User: The target is a DUF961 domain-containing protein.

Target sequence: MIVNADITLYNRRLDKTTRQYIYKRTVLCGVHWYTDQKVAVSEKGLDSADSIKIRIPMTGRKETFLEPSEYARKEDVTGFFTASNGDVFVKGILEDEIAKESDLEKKGLLFGRILSHSDNRRGLEPHIRIGGA

Starting minibinder: GLGFLRGLSPRQQRRFKSIMRIFARNGLKGLTEEELVDSVEMLEHKYGLEPFSKQAKRDIARAYQRFVRENPDDSRAAVEAFVNQ

Computed backbone of the complex, before any changes:
């Protein structure tokens, strides 16, 4: 599998103690970041982000993927990640915590929101694939 | 069935056969159409292939699913008969 980038993933969670939404940051090193332009007719460059795709190889990976519902129920998600619609990903390694998505706009980062995912861990080269914009 | 092949170049038809052999060899029975489409795209990226259209990828995925339904033992001979029909 092609590996050309690292990403930082922010999974949104309800903190049951504070009753507030927080983001759980996970750095995922060694992913395939690519664009999939289904429709390249837009003259607006903004729509190119709608086709961001990321394959996250799972063979030998220390982080464990959980489906969104299982992730939401788990109290301690250390070492785990999910791919819920609306979660945020950033190209590169970012050490910062965030409270809201707009915190990333101030940093001039290449980032996106998860719009879809597929669990292809049964496939040719086991991976999670996310799609976003 | 395999009518979608008429819209493919001879090179693309050979690639279809190779993909079918790879899928059968790797035991991708029971995968959804979406999972199989992703597997086609991954092979395109891995080998630098000219991508199939989105619809052609769906047709390839469905062809494999049909092959599995018709040939539960997915033998090498069964794959060859299916792709050369």
């Amino acid at each position: 599998m092609i590996v050309n980038a690292d990403i930082t993933l922010y999974n949104r969670r309800l903190d049951k103690t504070t009753r507030q939404y927080i983001y759980k940051r996970t750095v995922l090193c060694g992913v395939h970041w690519y664009t999939d332009q289904k429709v390249a007719v837009s003259e607006k460059g903004l729509d190119s982000a709608d086709s961001i795709k990321i394959r996250i190889p799972m063979t030998g990976r220390k982080e464990t993927f959980l489906e969104p519902s299982e992730y939401a129920r788990k109290e301690d998600v250390t070492g785990f990640f999910t791919a819920s619609n609306g979660d945020v990903f950033v190209k590169g390694i970012l050490e910062d915590e965030i409270a809201k998505e707009s915190d990333l706009e101030k940093k001039g980062l290449l980032f996106g929101r998860i719009l879809s995912h597929s669990d292809n861990r049964r496939g040719l080269e086991p991976h999670i694939r996310i799609g976003g914009a | 069935g395999l009518g979608f092949l008429r819209g493919l170049s001879p090179r693309q038809q050979r690639r279809f056969k190779s993909i079918m052999r790879i899928f059968a060899r790797n035991g991708l029975k029971g995968l959804t159409e979406e999972e199989l489409v992703d597997s086609v795209e991954m092979l395109e990226h891995k080998y630098g292939l000219e991508p199939f259209s989105k619809q052609a990828k769906r047709d390839i995925a469905r062809a494999y699913q049909r092959f599995v339904r018709e040939n539960p033992d997915d033998s090498r001979a069964a794959v060859e008969a299916f792709v050369n029909q």

All structures here are computer models, and every effect on binding is a prediction from scoring them.

What does the binder swap Gly30Glu do?

Model: It scores about level with the start, which remains the reference, the design to beat. This loop position hydrogen-bonds to the target's Arg122 through its backbone, which glutamate does just as glycine does. The new side chain finds no partner, and an added hydrogen bond from binder Glu41 to target Tyr34 brings no clear gain.

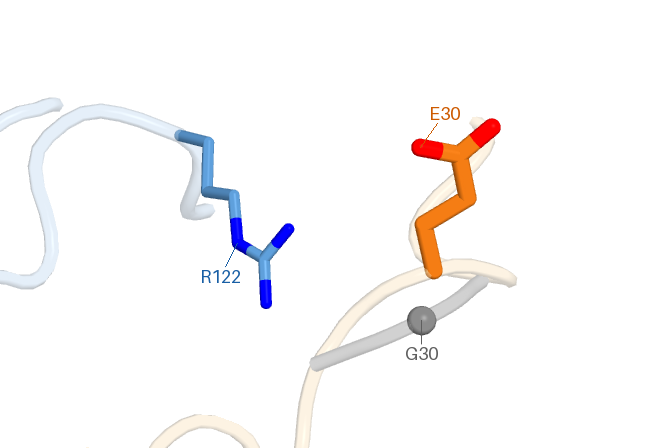
Gly30Glu beside Arg122, with the old residue in gray, the new side chain in orange and the target in blue. Only one of the repeated predictions is pictured each time, with dashes for its possible hydrogen bonds; the text follows the consensus of the predictions, so the two can differ.

User: How does His45Tyr fare?

Model: It is predicted to weaken binding. His45, on the binder's third helix, rests against target His32 and Tyr34 and hydrogen-bonds to Arg55. Tyrosine keeps His32 and reaches the target's Ile2, but gives up Tyr34 and Arg55. Binder Met42 gains contact with target His127, yet the smaller histidine ring seems the better fit.

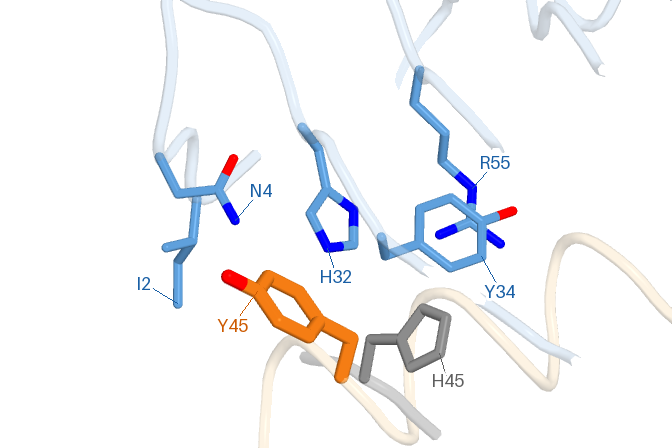
His45Tyr with target Ile2, His32, Tyr34 and Arg55.

User: And Asp38Arg, on the same helix?

Model: That mutant scores far below the reference. Asp38 forms salt bridges with target Arg55 and Arg129 and hydrogen bonds with Asn120 and His127. With arginine, the binder cannot be placed reliably. A long, positive side chain facing two arginines probably turns attraction into repulsion.

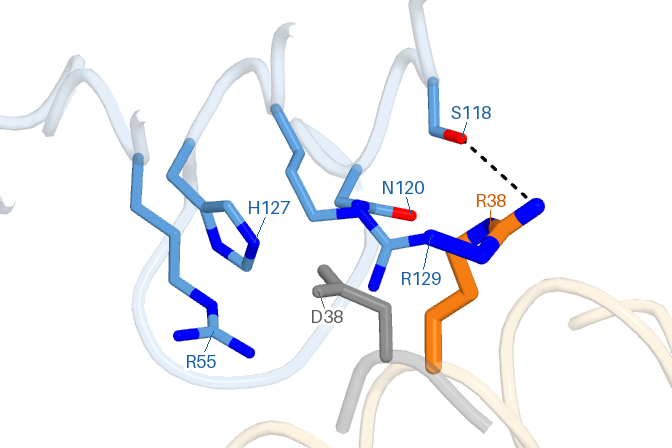
Asp38Arg among target Arg55, Asn120, His127 and Arg129.

User: What about Glu35Gln together with Met42Val?

Model: The pair is predicted to strengthen binding and becomes the reference. Both sit on helix 3. Position 35 trades a salt bridge with target Arg122 for a hydrogen bond to the backbone of Asp119. The shorter Val42 still touches target Arg55 and Glu125 but lets go of Met1 and Leu124.

Elsewhere, the backbone of binder Lys29 gains a hydrogen bond to target Arg122, and binder Ser39 gains one to the backbone of Leu124, while Asp38 now touches Asn120 without bonding to it. The helix may be settling more comfortably, though neither swap can be credited alone.

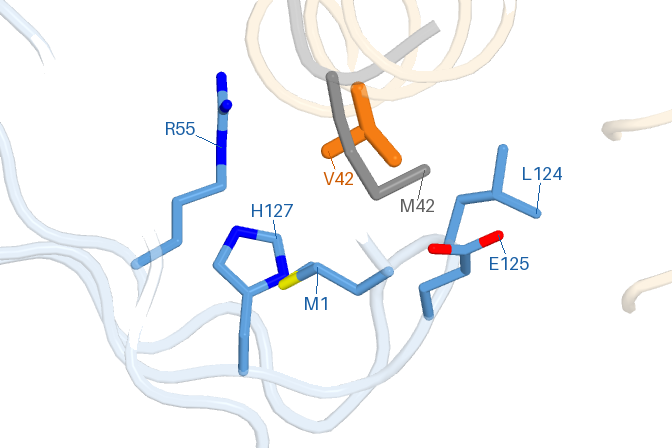
Met42Val with target Met1, Arg55, Leu124 and Glu125.

User: With those two in place, what happens with Glu41Ile?

Model: It is expected to reduce affinity sharply. Glu41, also on helix 3, pairs with the target's Arg55 and Arg129, whereas isoleucine only grazes Arg55. Binder Asp38 recovers its hydrogen bond to target Asn120, but that appears small compensation for losing a negative charge beside those arginines.

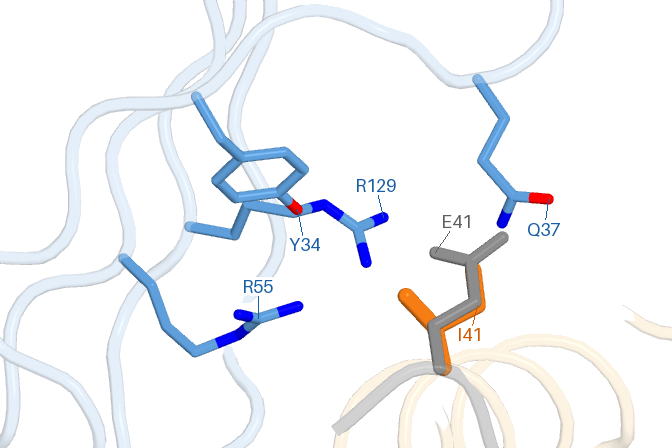
Glu41Ile near target Tyr34, Gln37, Arg55 and Arg129.

User: How do Val42Asn and His45Gln do together?

Model: This mutant is far inferior by the score. In the reference, Val42 lies against target Arg55 and Glu125, and His45 meets His32, Tyr34 and Arg55. The mutant's modelled position is too uncertain to read contacts from. Replacing a nonpolar side chain and a ring with two amides plausibly spoils the packing, but their shares are unknown.

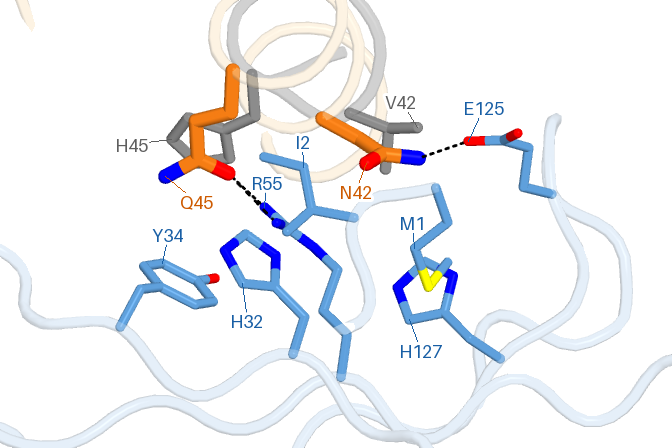
Val42Asn and His45Gln with target His32, Tyr34, Arg55 and Glu125.

User: What about Leu31Tyr with Glu41Tyr?

Model: The mutant is predicted to bind much more weakly. No dependable arrangement emerges for it. The binder's loop residue Leu31 normally leans on target Arg122, and Glu41 pairs with Arg55 and Arg129. Given Glu41Ile, losing that acid could be enough, so this says little about tyrosine at 31.

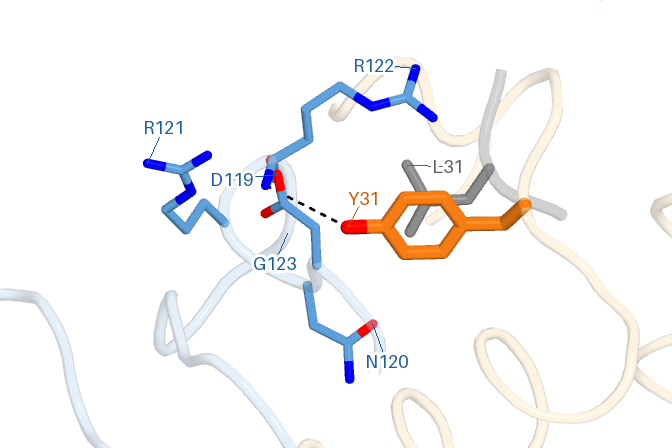
Leu31Tyr beside the target stretch from Asp119 to Gly123.

User: And Asn26Glu with Leu28Met?

Model: Predicted binding is essentially unchanged, so the reference stays. Glu26 on helix 2 touches target Leu124 as asparagine does, and Met28 in the following loop covers Gly123 and Leu124 as leucine does. That preserved packing may explain the tolerance. Binder Asp38 regains its bond to target Asn120, while binder Lys46 loses some packing against Glu125.

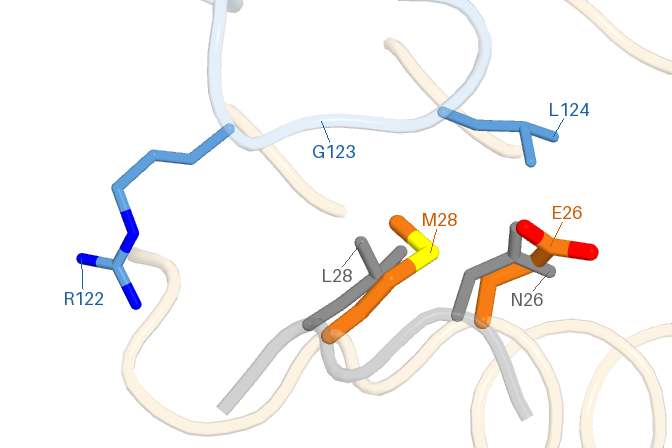
Asn26Glu and Leu28Met with target Arg122, Gly123 and Leu124.

User: What does Arg76Ala do?

Model: It scores about the same as the reference and is not kept. Position 76 is on the binder's fifth helix, where neither arginine nor alanine makes lasting contact with the target, consistent with a neutral swap.

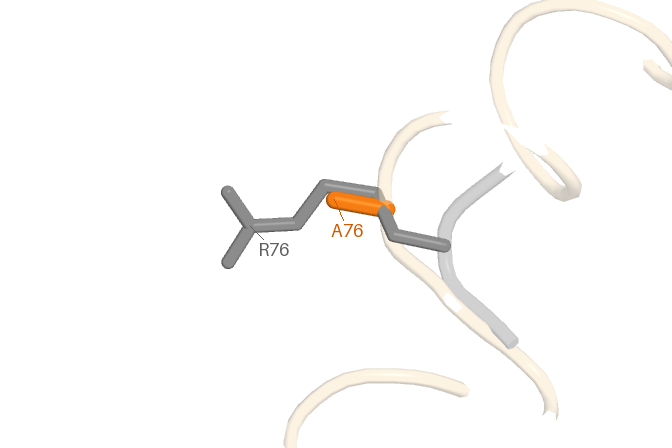
Arg76Ala, with no target residue near enough to show.

User: How about Leu28Phe plus Glu41Lys?

Model: Together they are predicted to weaken binding greatly. Leu28 ordinarily sits against target Gly123 and Leu124, but the mutant has no trustworthy placement to show what phenylalanine does. Lysine is the likelier culprit, since it puts a positive charge where Glu41 pairs with the target's Arg55 and Arg129.

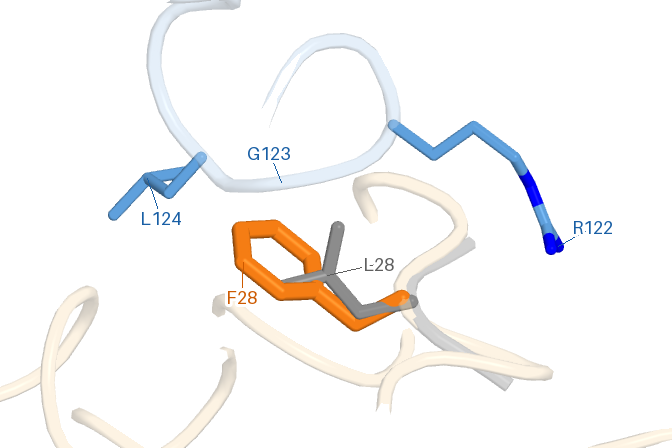
Leu28Phe, overlaid on the reference's pose, near target Arg122, Gly123 and Leu124.

User: What comes of Leu31Ser with Asp38Tyr?

Model: This mutant falls far below the reference in score. How it would sit on the target is unclear. Serine offers less surface than leucine to target Arg122, and tyrosine puts a bulky, neutral ring where Asp38 engages Arg55, Arg129 and His127. Either could hurt, though the lost salt bridges are a strong suspect.

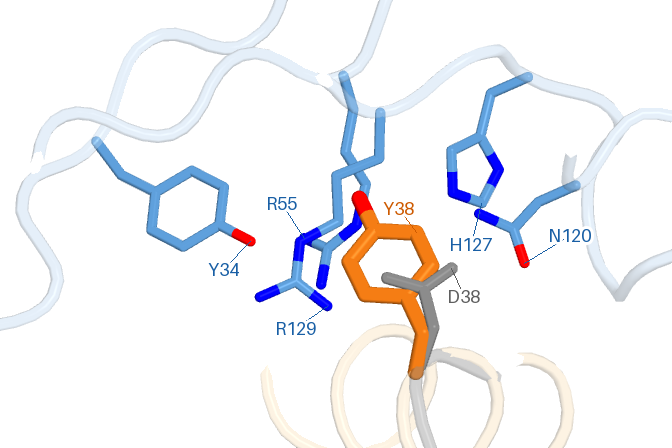
Asp38Tyr, superimposed on the reference's pose, with target Arg55, Asn120, His127 and Arg129.

User: And Lys17Arg with Asp74Leu?

Model: The mutant is superior by the score and becomes the new reference. Neither position 17 on helix 2 nor position 74 in a loop holds a steady contact with the target, before or after. Binder Leu31 adds contact with target Gly123 and Asp38 regains its bond to Asn120, while binder Lys46 loses packing against Glu125. These indirect shifts do not clearly explain the gain.

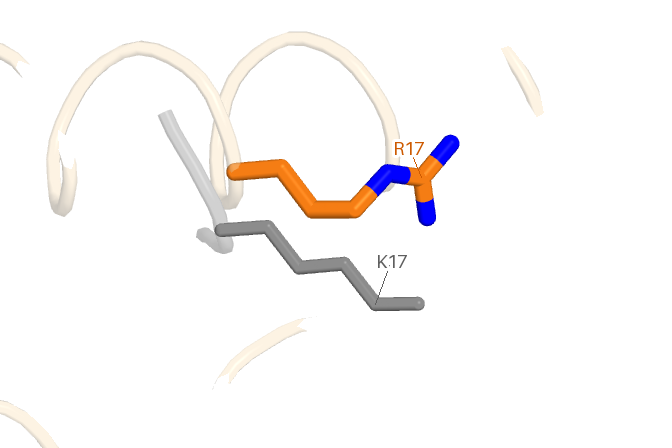
Lys17Arg, with no target residue close enough to appear.

User: From there, what do Asn26Ile and Leu31Trp give?

Model: They are expected to reduce affinity. Ile26 still touches target Leu124, and Trp31 adds Asn120 to leucine's contacts with Arg122 and Gly123. Binder Gln35 and His45 gain contacts too. However, binder Leu28 comes away from Gly123 and Leu124, and Ser39 loses its hydrogen bond to the Leu124 backbone. The large ring may push its neighbours off this target loop, although the swaps are not separated.

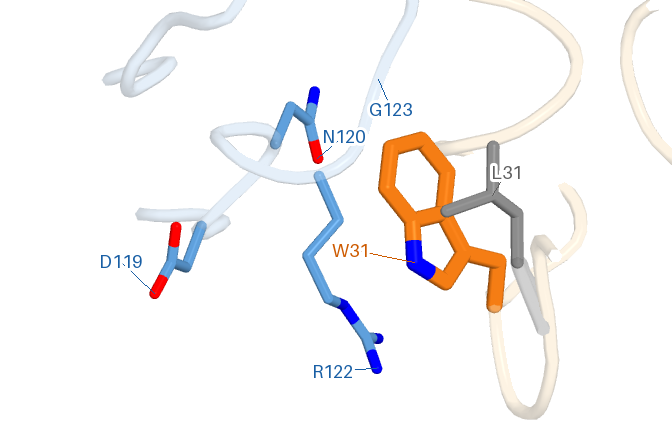
Leu31Trp with target Asp119, Asn120, Arg122 and Gly123.

User: What about Leu28Lys and Asp38Gln?

Model: That mutant is predicted to bind far more weakly. The modelling does not settle on a bound arrangement. Lysine brings charge to a spot where leucine covers target Gly123 and Leu124. Glutamine can hydrogen-bond but cannot replace the salt bridges to the target's Arg55 and Arg129. Every replacement of binder Asp38 so far fares badly, suggesting its charge matters.

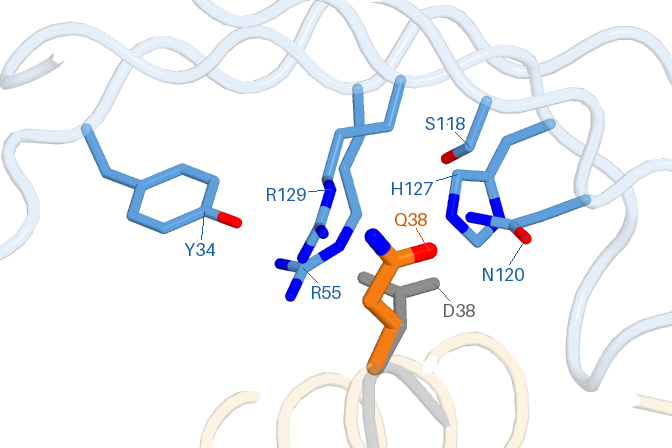
Asp38Gln, placed on the reference's pose, among target Arg55, Asn120, His127 and Arg129.

User: How does Glu41Asp with Leu43Phe compare?

Model: It is inferior by the score. Aspartate keeps the charge but loses the salt bridges to target Arg55 and Arg129, probably because it is one carbon shorter. Phe43, on helix 3, only brushes target Leu124, where leucine fits against it. Binder Ser39 and Val42 pick up contact with Leu124, while Leu31 loses Gly123. Both swaps may contribute.

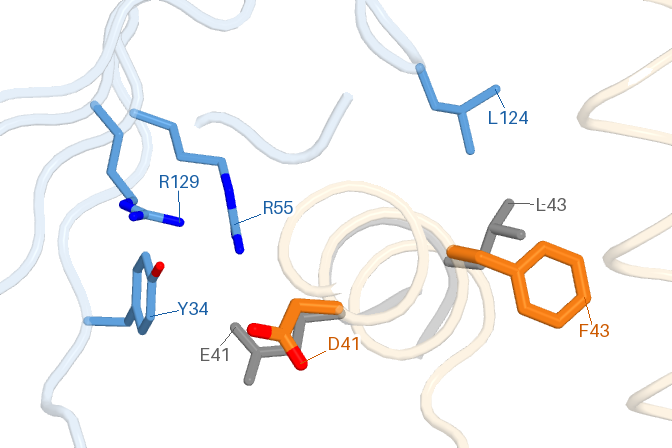
Glu41Asp and Leu43Phe with target Tyr34, Arg55, Leu124 and Arg129.

User: What does Ser39Asp do?

Model: It is expected to enhance affinity, and it joins the reference. Serine at this helix 3 position hydrogen-bonds to the backbone of target Leu124. Aspartate keeps that bond, adds one to Asn120 and nestles against Gly123 and Leu124. Binder Gln35 also gains packing and a backbone hydrogen bond with Asn120. The carboxylate, with two accepting oxygens, seems well suited to linking the target's strand and loop.

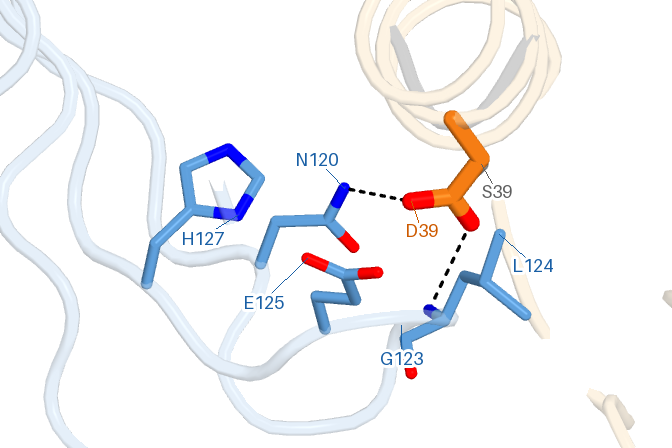
Ser39Asp with target Asn120, Gly123 and Leu124.

User: And Gln35Asn with Asp39Gln?

Model: This pair scores far below the reference. The contacts hardly account for it. Asn35 keeps glutamine's links to target Asp119 and Asn120, and Gln39 keeps aspartate's while adding packing against Asn120. Binder Phe23 gains target Leu124, and Leu31 loses Gly123. The lost charge or altered side-chain lengths may matter, but that is conjecture.

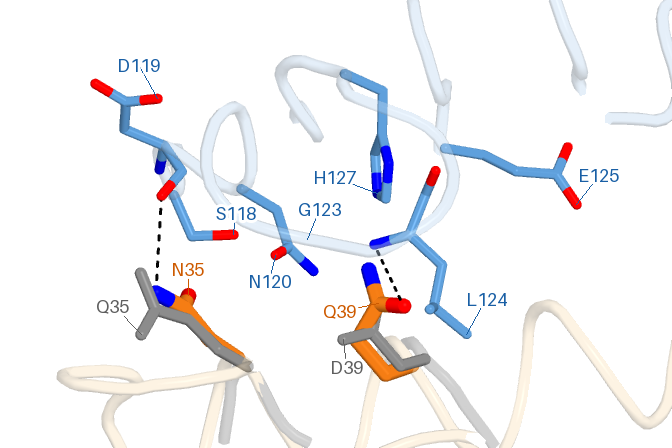
Gln35Asn and Asp39Gln with target Asp119, Asn120, Gly123 and Leu124.

User: Which design comes out best overall?

Model: The one carrying Lys17Arg, Glu35Gln, Ser39Asp, Met42Val and Asp74Leu. It is predicted to bind far more tightly than the start, and its interface is modelled with confidence.

Its sequence: GLGFLRGLSPRQQRRFRSIMRIFARNGLKGLTEEQLVDDVEVLEHKYGLEPFSKQAKRDIARAYQRFVRENPDLSRAAVEAFVNQ

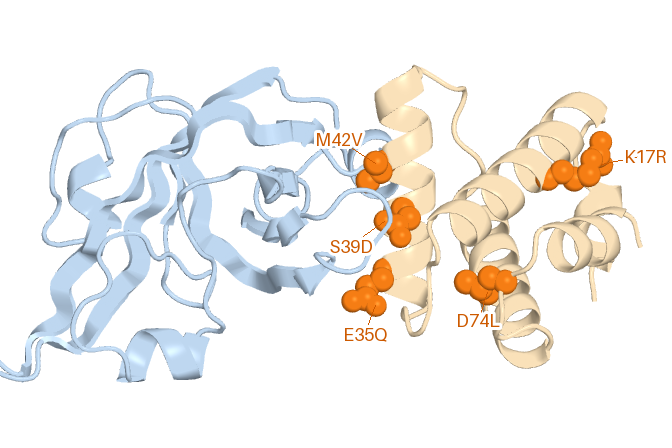
The whole final complex, with the target pale blue, the binder pale orange and side chains that differ from the start as orange spheres.

User: What does this target want from a binder?

Model: The predictions favor an acidic helix face opposite the target's Arg55 and Arg129. On the binder, that means aspartate at 38 and glutamate, apparently for its reach, at 41. In the final model, binder Glu34 also pairs with Arg129, and Lys46 with target Glu125.

Beside target Asp119 and Asn120, they favor hydrogen-bonding side chains, with aspartate at binder position 39 and glutamine at 35, the latter supported only together with valine at 42. Histidine is preferred to tyrosine at 45, against the target's His32 and Tyr34.

The target loop from Arg122 to Leu124 is covered by binder Ile22, Asn26, Leu28, Leu31 and Leu43, mostly medium-sized nonpolar side chains, with some latitude at 26 and 28. Mutants with aromatic rings at 28, 31 or 43 all score lower, though each carries a second swap. Above all, the predictions argue against removing or reversing the negative charge at 38 or 41.